The target was ferrous iron transport protein A, from bacteria.

Target sequence: MGDGLRSGDGLRSLAVGERASVIGFKEGTKHYRQKLLAMGLTPGAEITVVRVAPLGDPVEIKVRGFSLSLRKDEADALKIERLAP

Starting nanobody (both chains numbered sequentially): DVQLVESGGGLVQPGGSLRLSCAASGRTSSIYSMGWFRQAPGKEREFVVAINSDGETFDAVSLEGRFTISRDNAKNTVYLQINSLRPEDTAVYYCASLVRDPSSYSGGYTYDLYWGQGTLVTVSS

Structure prediction before any mutation:
């Protein structure tokens, strides 16, 4: 029931409760990639948006059984694919 | 702070196996995950495999399961088992630890990535 963007292809465009799969990392985000991988955000990982702060930073997600908070630049580095219900 | 010390690198023949170790010390109760990256000559450091505090493992898909991580919680140590070694696996292998920092930033916690000194694995025919 989030009121985020209705369309788009980034993590911060997802509504609260939406599920997505990590498909990769955006170009030019090498600095954030190491941290994201160490967080378990590997290609194929399923994530669920738990909370989005009013300005889109941070975004809290659930991945591999853990809740993690991603700062705007970290969240923006992910390529994701929305999962069908 | 967290300190990481790797060991177990060396020279192996193609098709061989090797086991690396990484012992953590310091603020180990704040470790979210531990894992391994590697850096071949002239290349960027790349992710290999990691294990989180619940024991779930996640790896780079391109490595096709030849790399297995395990953990001994009593020793704060992770191990990397490398099987079916190939010349392209030659690299410095770095232990990495992602540590959750509870210090206050607006809207959440920061994470710090700590690195060991690296251990060289050479696969030579």
């Amino acid at each position: 029931m989030g009121d985020g963007l209705r369309s788009g292809d980034g993590l911060r465009s997802l509504a609260v409760g939406e599920r997505a799969s990590v498909i990769g990392f955006k170009e030019g985000t090498k600095h954030y990639r190491q941290k994201l991988l160490a967080m378990g955000l590997t290609p194929g990982a399923e994530i669920t948006v738990v909370r989005v702060a009013p300005l889109g930073d941070p975004v809290e997600i659930k991945v591999r059984g853990f809740s993690l908070s991603l700062r705007k630049d970290e969240a923006d580095a992910l390529k994701i694919e929305r999962l069908a219900p | 702070d967290v300190q990481l010390v790797e060991s177990g690198g060396g020279l192996v023949q193609p098709g061989g196996s090797l086991r690396l170790s990484c012992a953590a010390s310091g603020r180990t109760s704040s470790i979210y995950s531990m894992g391994w990256f590697r850096q071949a000559p002239g290349k960027e450091r790349e992710f290999v495999v990691a294990i989180n505090s619940d024991g779930e493992t996640f790896d780079a898909v391109s490595l096709e399961g030849r790399f297995t991580i395990s953990r001994d919680n009593a020793k704060n140590t992770v191990y990397l088992q490398i099987n079916s070694l190939r010349p392209e696996d030659t690299a410095v292998y770095y232990c990495a630890s992602l540590v959750r920092d509870p210090s206050s930033y607006s809207g959440g916690y920061t994470y710090d990535l700590y690195w060991g000194q690296g251990t060289l694995v050479t696969v030579s025919s």

Nothing was measured in the laboratory; all structures and effects on binding are a model's predictions.

## Step 1: CDR1

Ser33Pro made the modelled interaction weaker. The binder's Ser33 had hydrogen-bonded to the backbone of target Ala38, whereas proline only grazed that residue and target Phe66. Proline cannot donate a hydrogen bond and restricts the backbone, either of which could explain the loss.

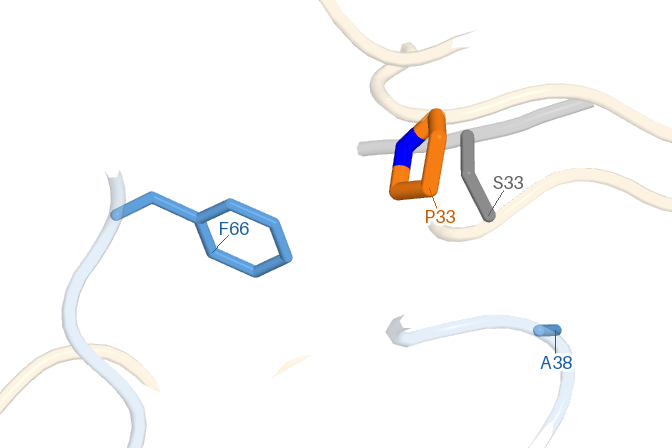
Ser33Pro near target Ala38 and Phe66, with the old side chain gray, the new one orange and target residues blue. In every panel, a dashed line is a polar contact in that particular model; the text follows the consensus of the predictions, so the two can differ.

## Step 2: CDR3

With Tyr105Ser, predicted binding was stronger. The tyrosine had only brushed target Arg71, and serine made no lasting contact, so the contacts did not explain the gain. This variant became the parent sequence.

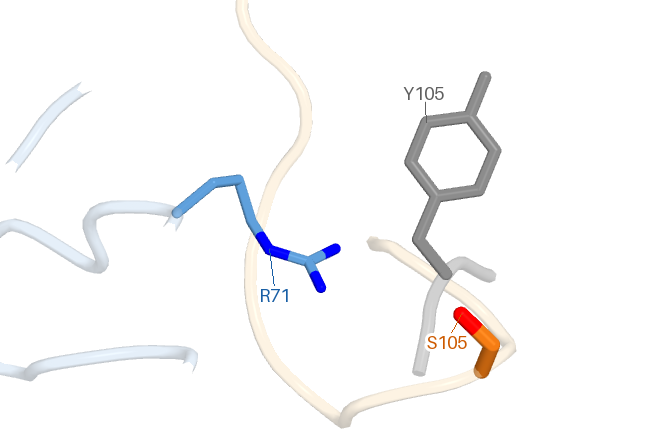
Tyr105Ser near target Arg71.

## Step 3: CDR3

Ser106Gly left predicted binding about the same. The binder's Ser106 had hydrogen-bonded to target Arg71, while glycine kept no steady hold on the target. That bond therefore seemed to add little, as is common when water can supply the same partners. The parent sequence was kept.

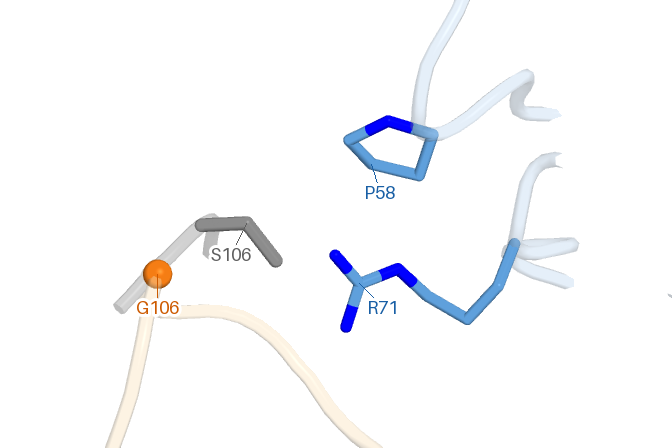
Ser106Gly with target Pro58 and Arg71.

## Step 4: CDR1 and CDR3

Under Ser33Leu + Tyr111Val, the modelled interaction got much weaker. Leucine lost the hydrogen bond to target Ala38. Valine kept the tyrosine's backbone hydrogen bond to target Lys35 and its contact with Leu68, but no longer packed against Lys35 or Met39. The binder's Phe58 also lost target Ala38 and Met39. Either edit could have loosened the interface, and neither was kept.

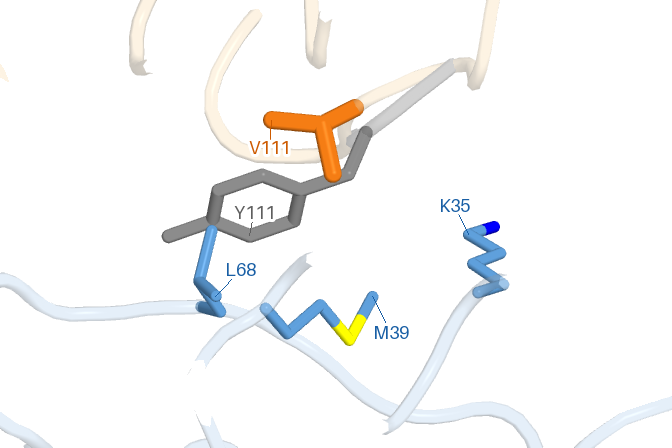
Tyr111Val with target Lys35, Met39 and Leu68, the old binder overlaid on the new pose.

## Step 5: CDR2

Predicted binding was far weaker with Phe58Asn. The binder's ring had lain across target Ala38, Met39, Gly40, Thr42 and Arg64, where a helix gives way to loop. Asparagine reached only Thr42. A small polar side chain apparently could not replace that broad, flat surface.

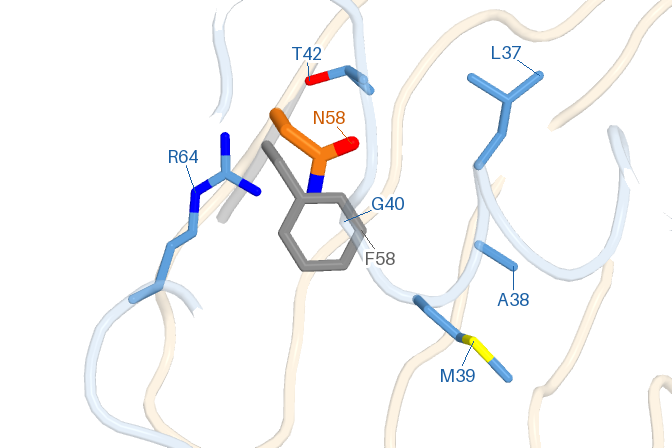
Phe58Asn with target Ala38, Met39, Gly40, Thr42 and Arg64.

## Step 6: CDR2

Phe58Gln also made the modelled interaction much weaker. The longer amide reached target Gly40 and Arg64 but missed Ala38, Met39 and Thr42. A new salt bridge between binder Glu44 and target Arg33 did not make up for the lost packing.

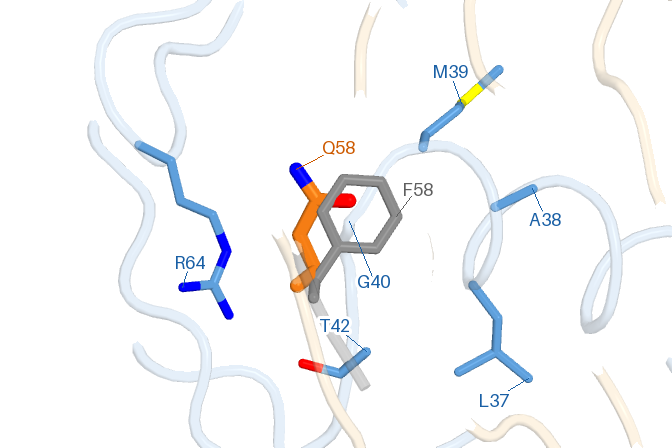
Phe58Gln with target Ala38, Met39, Gly40, Thr42 and Arg64.

## Step 7: Two CDR3 positions

Leu98Phe + Tyr109Ser left predicted binding far weaker. In the parent sequence, Leu98 had nestled against target Ala38 and Met39, while Tyr109 skimmed target Ser69 and Arg71. The variant could not be placed reliably on the target, and this step alone could not separate the two edits.

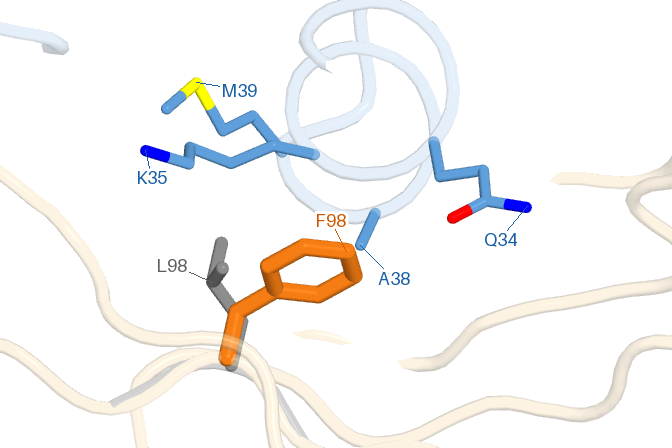
Leu98Phe overlaid on the earlier pose, with target Gln34, Lys35, Ala38 and Met39.

## Step 8: CDR2 and CDR3

The modelled interaction got much weaker with Asn52Tyr + Tyr111Pro. The binder's Asn52 had lightly touched target Phe66, and its Tyr111 had engaged target Lys35, Met39 and Leu68. No trustworthy arrangement emerged for the variant. Proline may have distorted the backbone that bonded to Lys35, or the new tyrosine may have been too bulky.

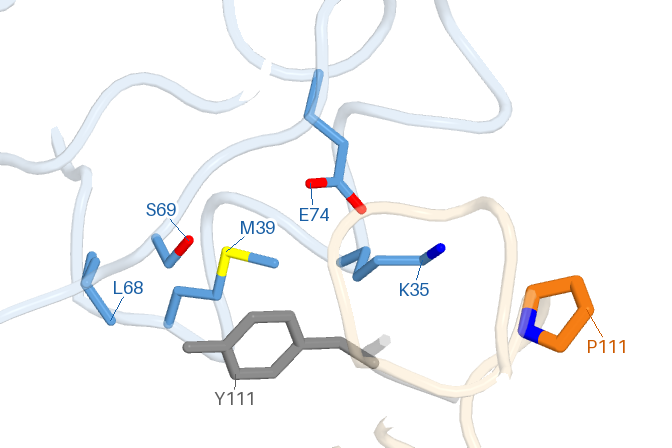
Tyr111Pro overlaid on the earlier pose, with target Lys35, Met39 and Leu68.

## Step 9: CDR3

With Leu98Phe alone, predicted binding was far weaker. The model could not settle on a complex, so this edit was enough to account for step 7, although the effect of Tyr109Ser remained unknown. The space against target Ala38 and Met39 probably fitted leucine but not a larger, rigid ring.

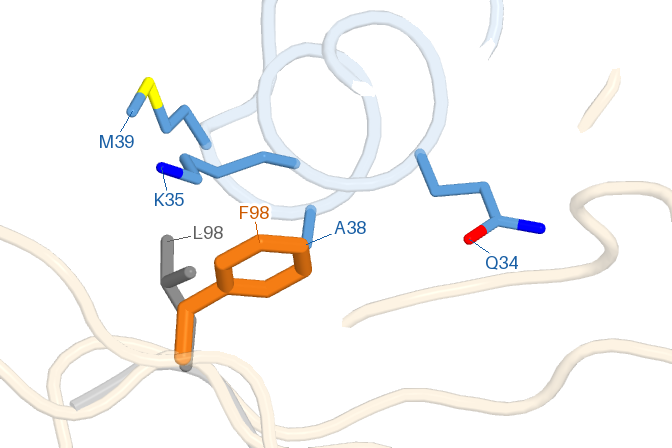
Leu98Phe superimposed on the earlier pose beside target Ala38 and Met39.

## Step 10: CDR1 and CDR3

Ser33Tyr + Tyr111Phe made the modelled interaction much weaker. The variant's placement was too uncertain to read contacts from. Binder position 111 lost only a hydroxyl, whereas position 33 gained a whole ring close to the backbone of target Ala38. Crowding there was plausible, but neither edit was tested alone.

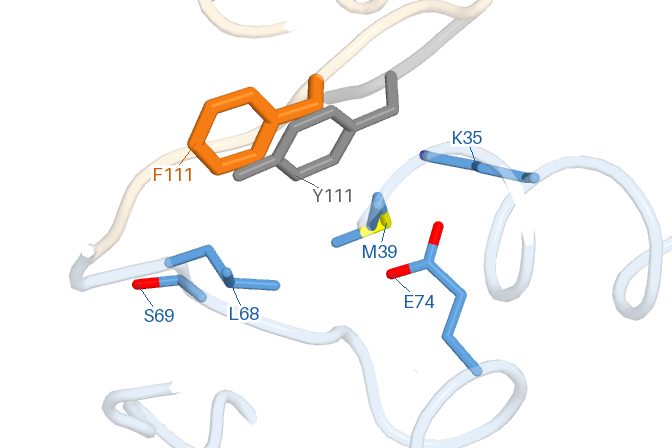
Tyr111Phe with target Lys35, Met39 and Leu68.

## Step 11: CDR1 and CDR3

For Ser33Leu + Tyr111Ile, predicted binding was again far weaker. No dependable complex was found. As in step 4, the edits removed both the small polar residue facing target Ala38 and the ring reaching target Met39, so the cost could not be divided between them.

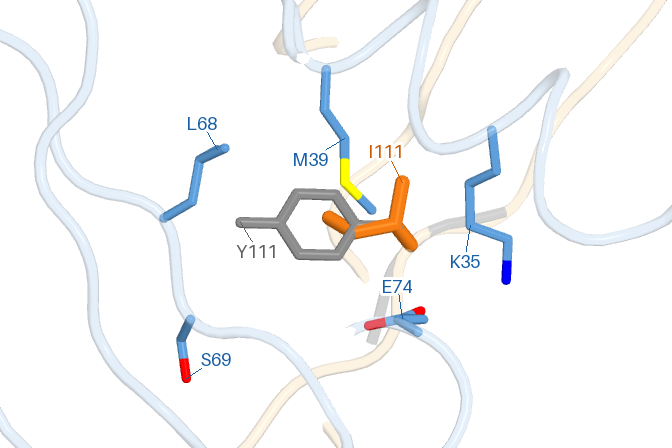
Tyr111Ile overlaid on the earlier pose, with target Lys35, Met39 and Leu68.

## Step 12: CDR2 and CDR3

Asn52Val + Tyr109Leu made predicted binding weaker. Both positions had been marginal contacts, yet valine now rested against target Phe66, and leucine against target Ser69, with a hydrogen bond between their backbones. The binder's Glu44 gained a salt bridge to target Arg33, while its Phe58 lost target Thr42. These mostly added contacts did not explain the decline, and the parent sequence stayed.

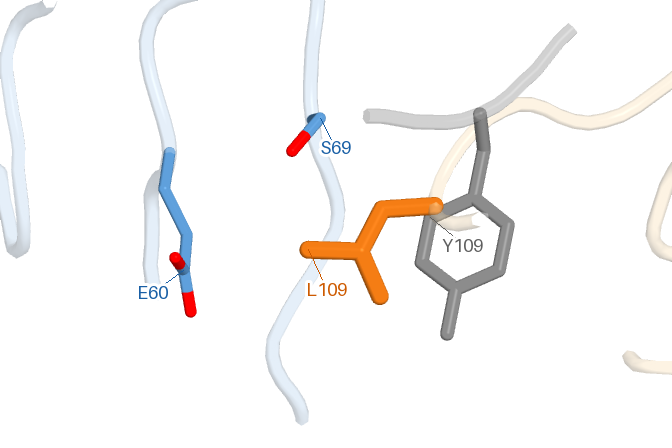
Tyr109Leu with target Glu60 and Ser69.

## Step 13: CDR3

The modelled interaction was essentially unchanged by Ser106Thr. Threonine leaned against target Arg71 in place of serine's hydrogen bond. Together with the glycine result, this suggested a tolerant position, and the edit was not carried forward.

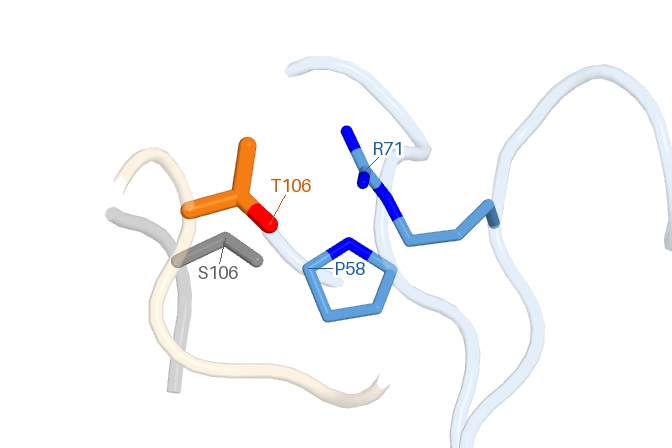
Ser106Thr with target Pro58 and Arg71.

## Step 14: CDR2

With Phe58Leu, the modelled interaction got far weaker. Like glutamine, leucine kept only target Gly40 and Arg64, and the binder's Leu98 also lost target Ala38. Since a nonpolar replacement suffered as the amides had, the size and flatness of the ring seemed to matter beyond hydrophobicity alone.

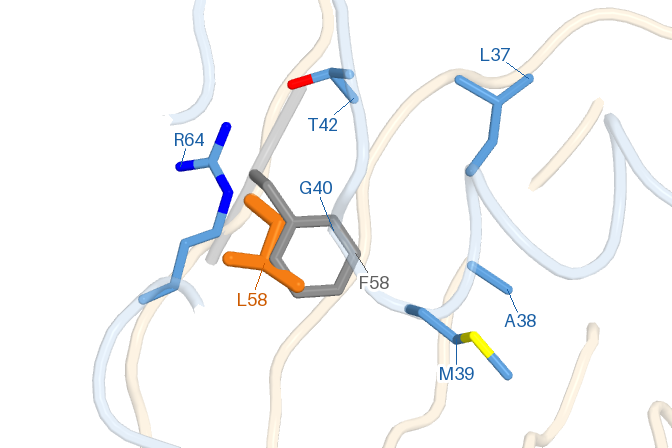
Phe58Leu with target Ala38, Met39, Gly40, Thr42 and Arg64.

## Step 15: CDR1 and CDR2

Tyr32Ala + Asp54Trp left predicted binding roughly level. Alanine gave up the tyrosine's packing against target Phe66 and Leu68, retaining just a glancing touch on Phe66. Tryptophan covered target Gly65 and Phe66, which aspartate had hardly reached, and binder Phe58 lost target Thr42. The edits may have offset each other, or each may have mattered little. Neither was kept.

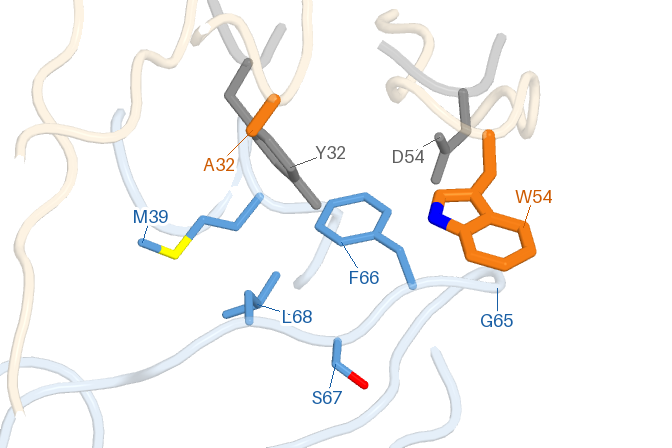
Tyr32Ala + Asp54Trp with target Gly65, Phe66 and Leu68.

## Step 16: Two CDR2 positions

Predicted binding was much weaker after Asp54Glu + Phe58Asp. The model gave no reliable placement. Binder Asp54 had been only a faint contact for target Phe66, so the earlier substitutions made loss of the Phe58 ring the likelier cause, though this pair did not isolate it.

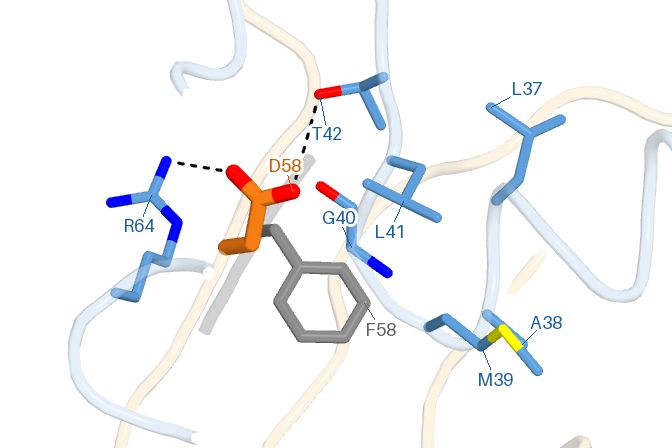
Phe58Asp with target Ala38, Met39, Gly40, Thr42 and Arg64.

## Step 17: CDR3

Leu113Phe made the modelled interaction far weaker. The leucine had sat against Gln34 on the target's helix, as had the binder's framework residues Phe37 and Trp115. With phenylalanine, the complex could not be modelled with confidence. As at position 98, a ring may have overfilled a snug space.

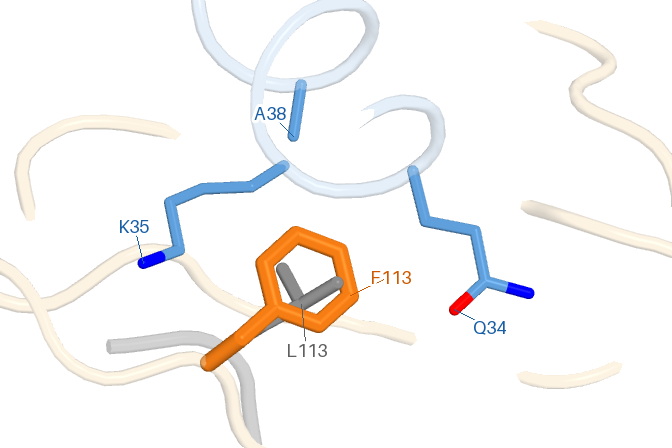
Leu113Phe overlaid on the earlier pose, with target Gln34, Lys35 and Ala38.

## Step 18: Two CDR3 positions

With Val99Leu + Ser106Val, predicted binding was stronger. Binder position 99 had no persistent target contact before or after, while Val106 traded the hydrogen bond to target Arg71 for packing against it. The binder's Glu44 gained the salt bridge to target Arg33, its Tyr32 lost target Phe66, and its Phe58 lost target Thr42.

Valine may have suited the nonpolar part of the arginine, but threonine had made a similar contact without benefit, and Leu99 could have helped by shaping the loop. Neither edit could be credited alone, and both were kept.

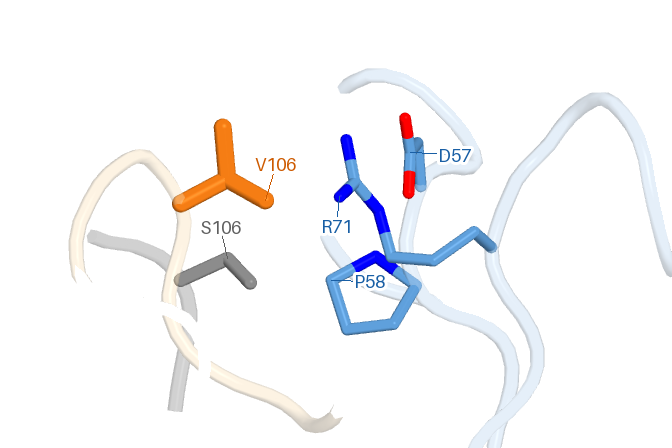
Ser106Val with target Asp57, Pro58 and Arg71.

## The resulting design

The best design carried Val99Leu + Tyr105Ser + Ser106Val. Its predicted binding was stronger than that of the starting nanobody, with moderate confidence in the modelled interface.

Final sequence: DVQLVESGGGLVQPGGSLRLSCAASGRTSSIYSMGWFRQAPGKEREFVVAINSDGETFDAVSLEGRFTISRDNAKNTVYLQINSLRPEDTAVYYCASLLRDPSSSVGGYTYDLYWGQGTLVTVSS

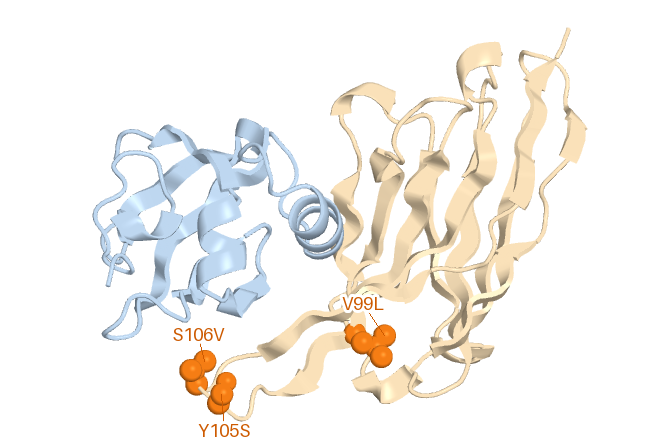
The whole final complex, with the target pale blue, the binder pale orange and side chains that differ from the start as orange spheres.

## What the predictions favored

The interface centred on the target's stretch from Gln34 to Gly40. The predictions favored a broad aromatic ring at binder position 58, spanning target Ala38, Met39, Gly40 and Arg64. They favored leucine over phenylalanine at binder positions 98 and 113, against target Ala38 and Met39 and against target Gln34, respectively.

A small hydrogen-bonding serine at binder position 33 appeared to suit the backbone of target Ala38. Tyrosine at binder position 111, bonding through its backbone to target Lys35 and resting on Met39, also looked worth keeping, although it was never changed alone. The binder's framework residues Phe37, Phe47 and Trp115 added packing but went untested.

The gains came from CDR3 positions with little or no target contact or facing target Arg71: serine at 105, and leucine at 99 together with valine at 106. The predictions argued against shrinking Phe58, putting phenylalanine in either snug leucine site, or placing proline at position 33. Extra contacts alone were a poor guide, since the salt bridge from binder Glu44 to target Arg33 appeared with both stronger and weaker predicted binding.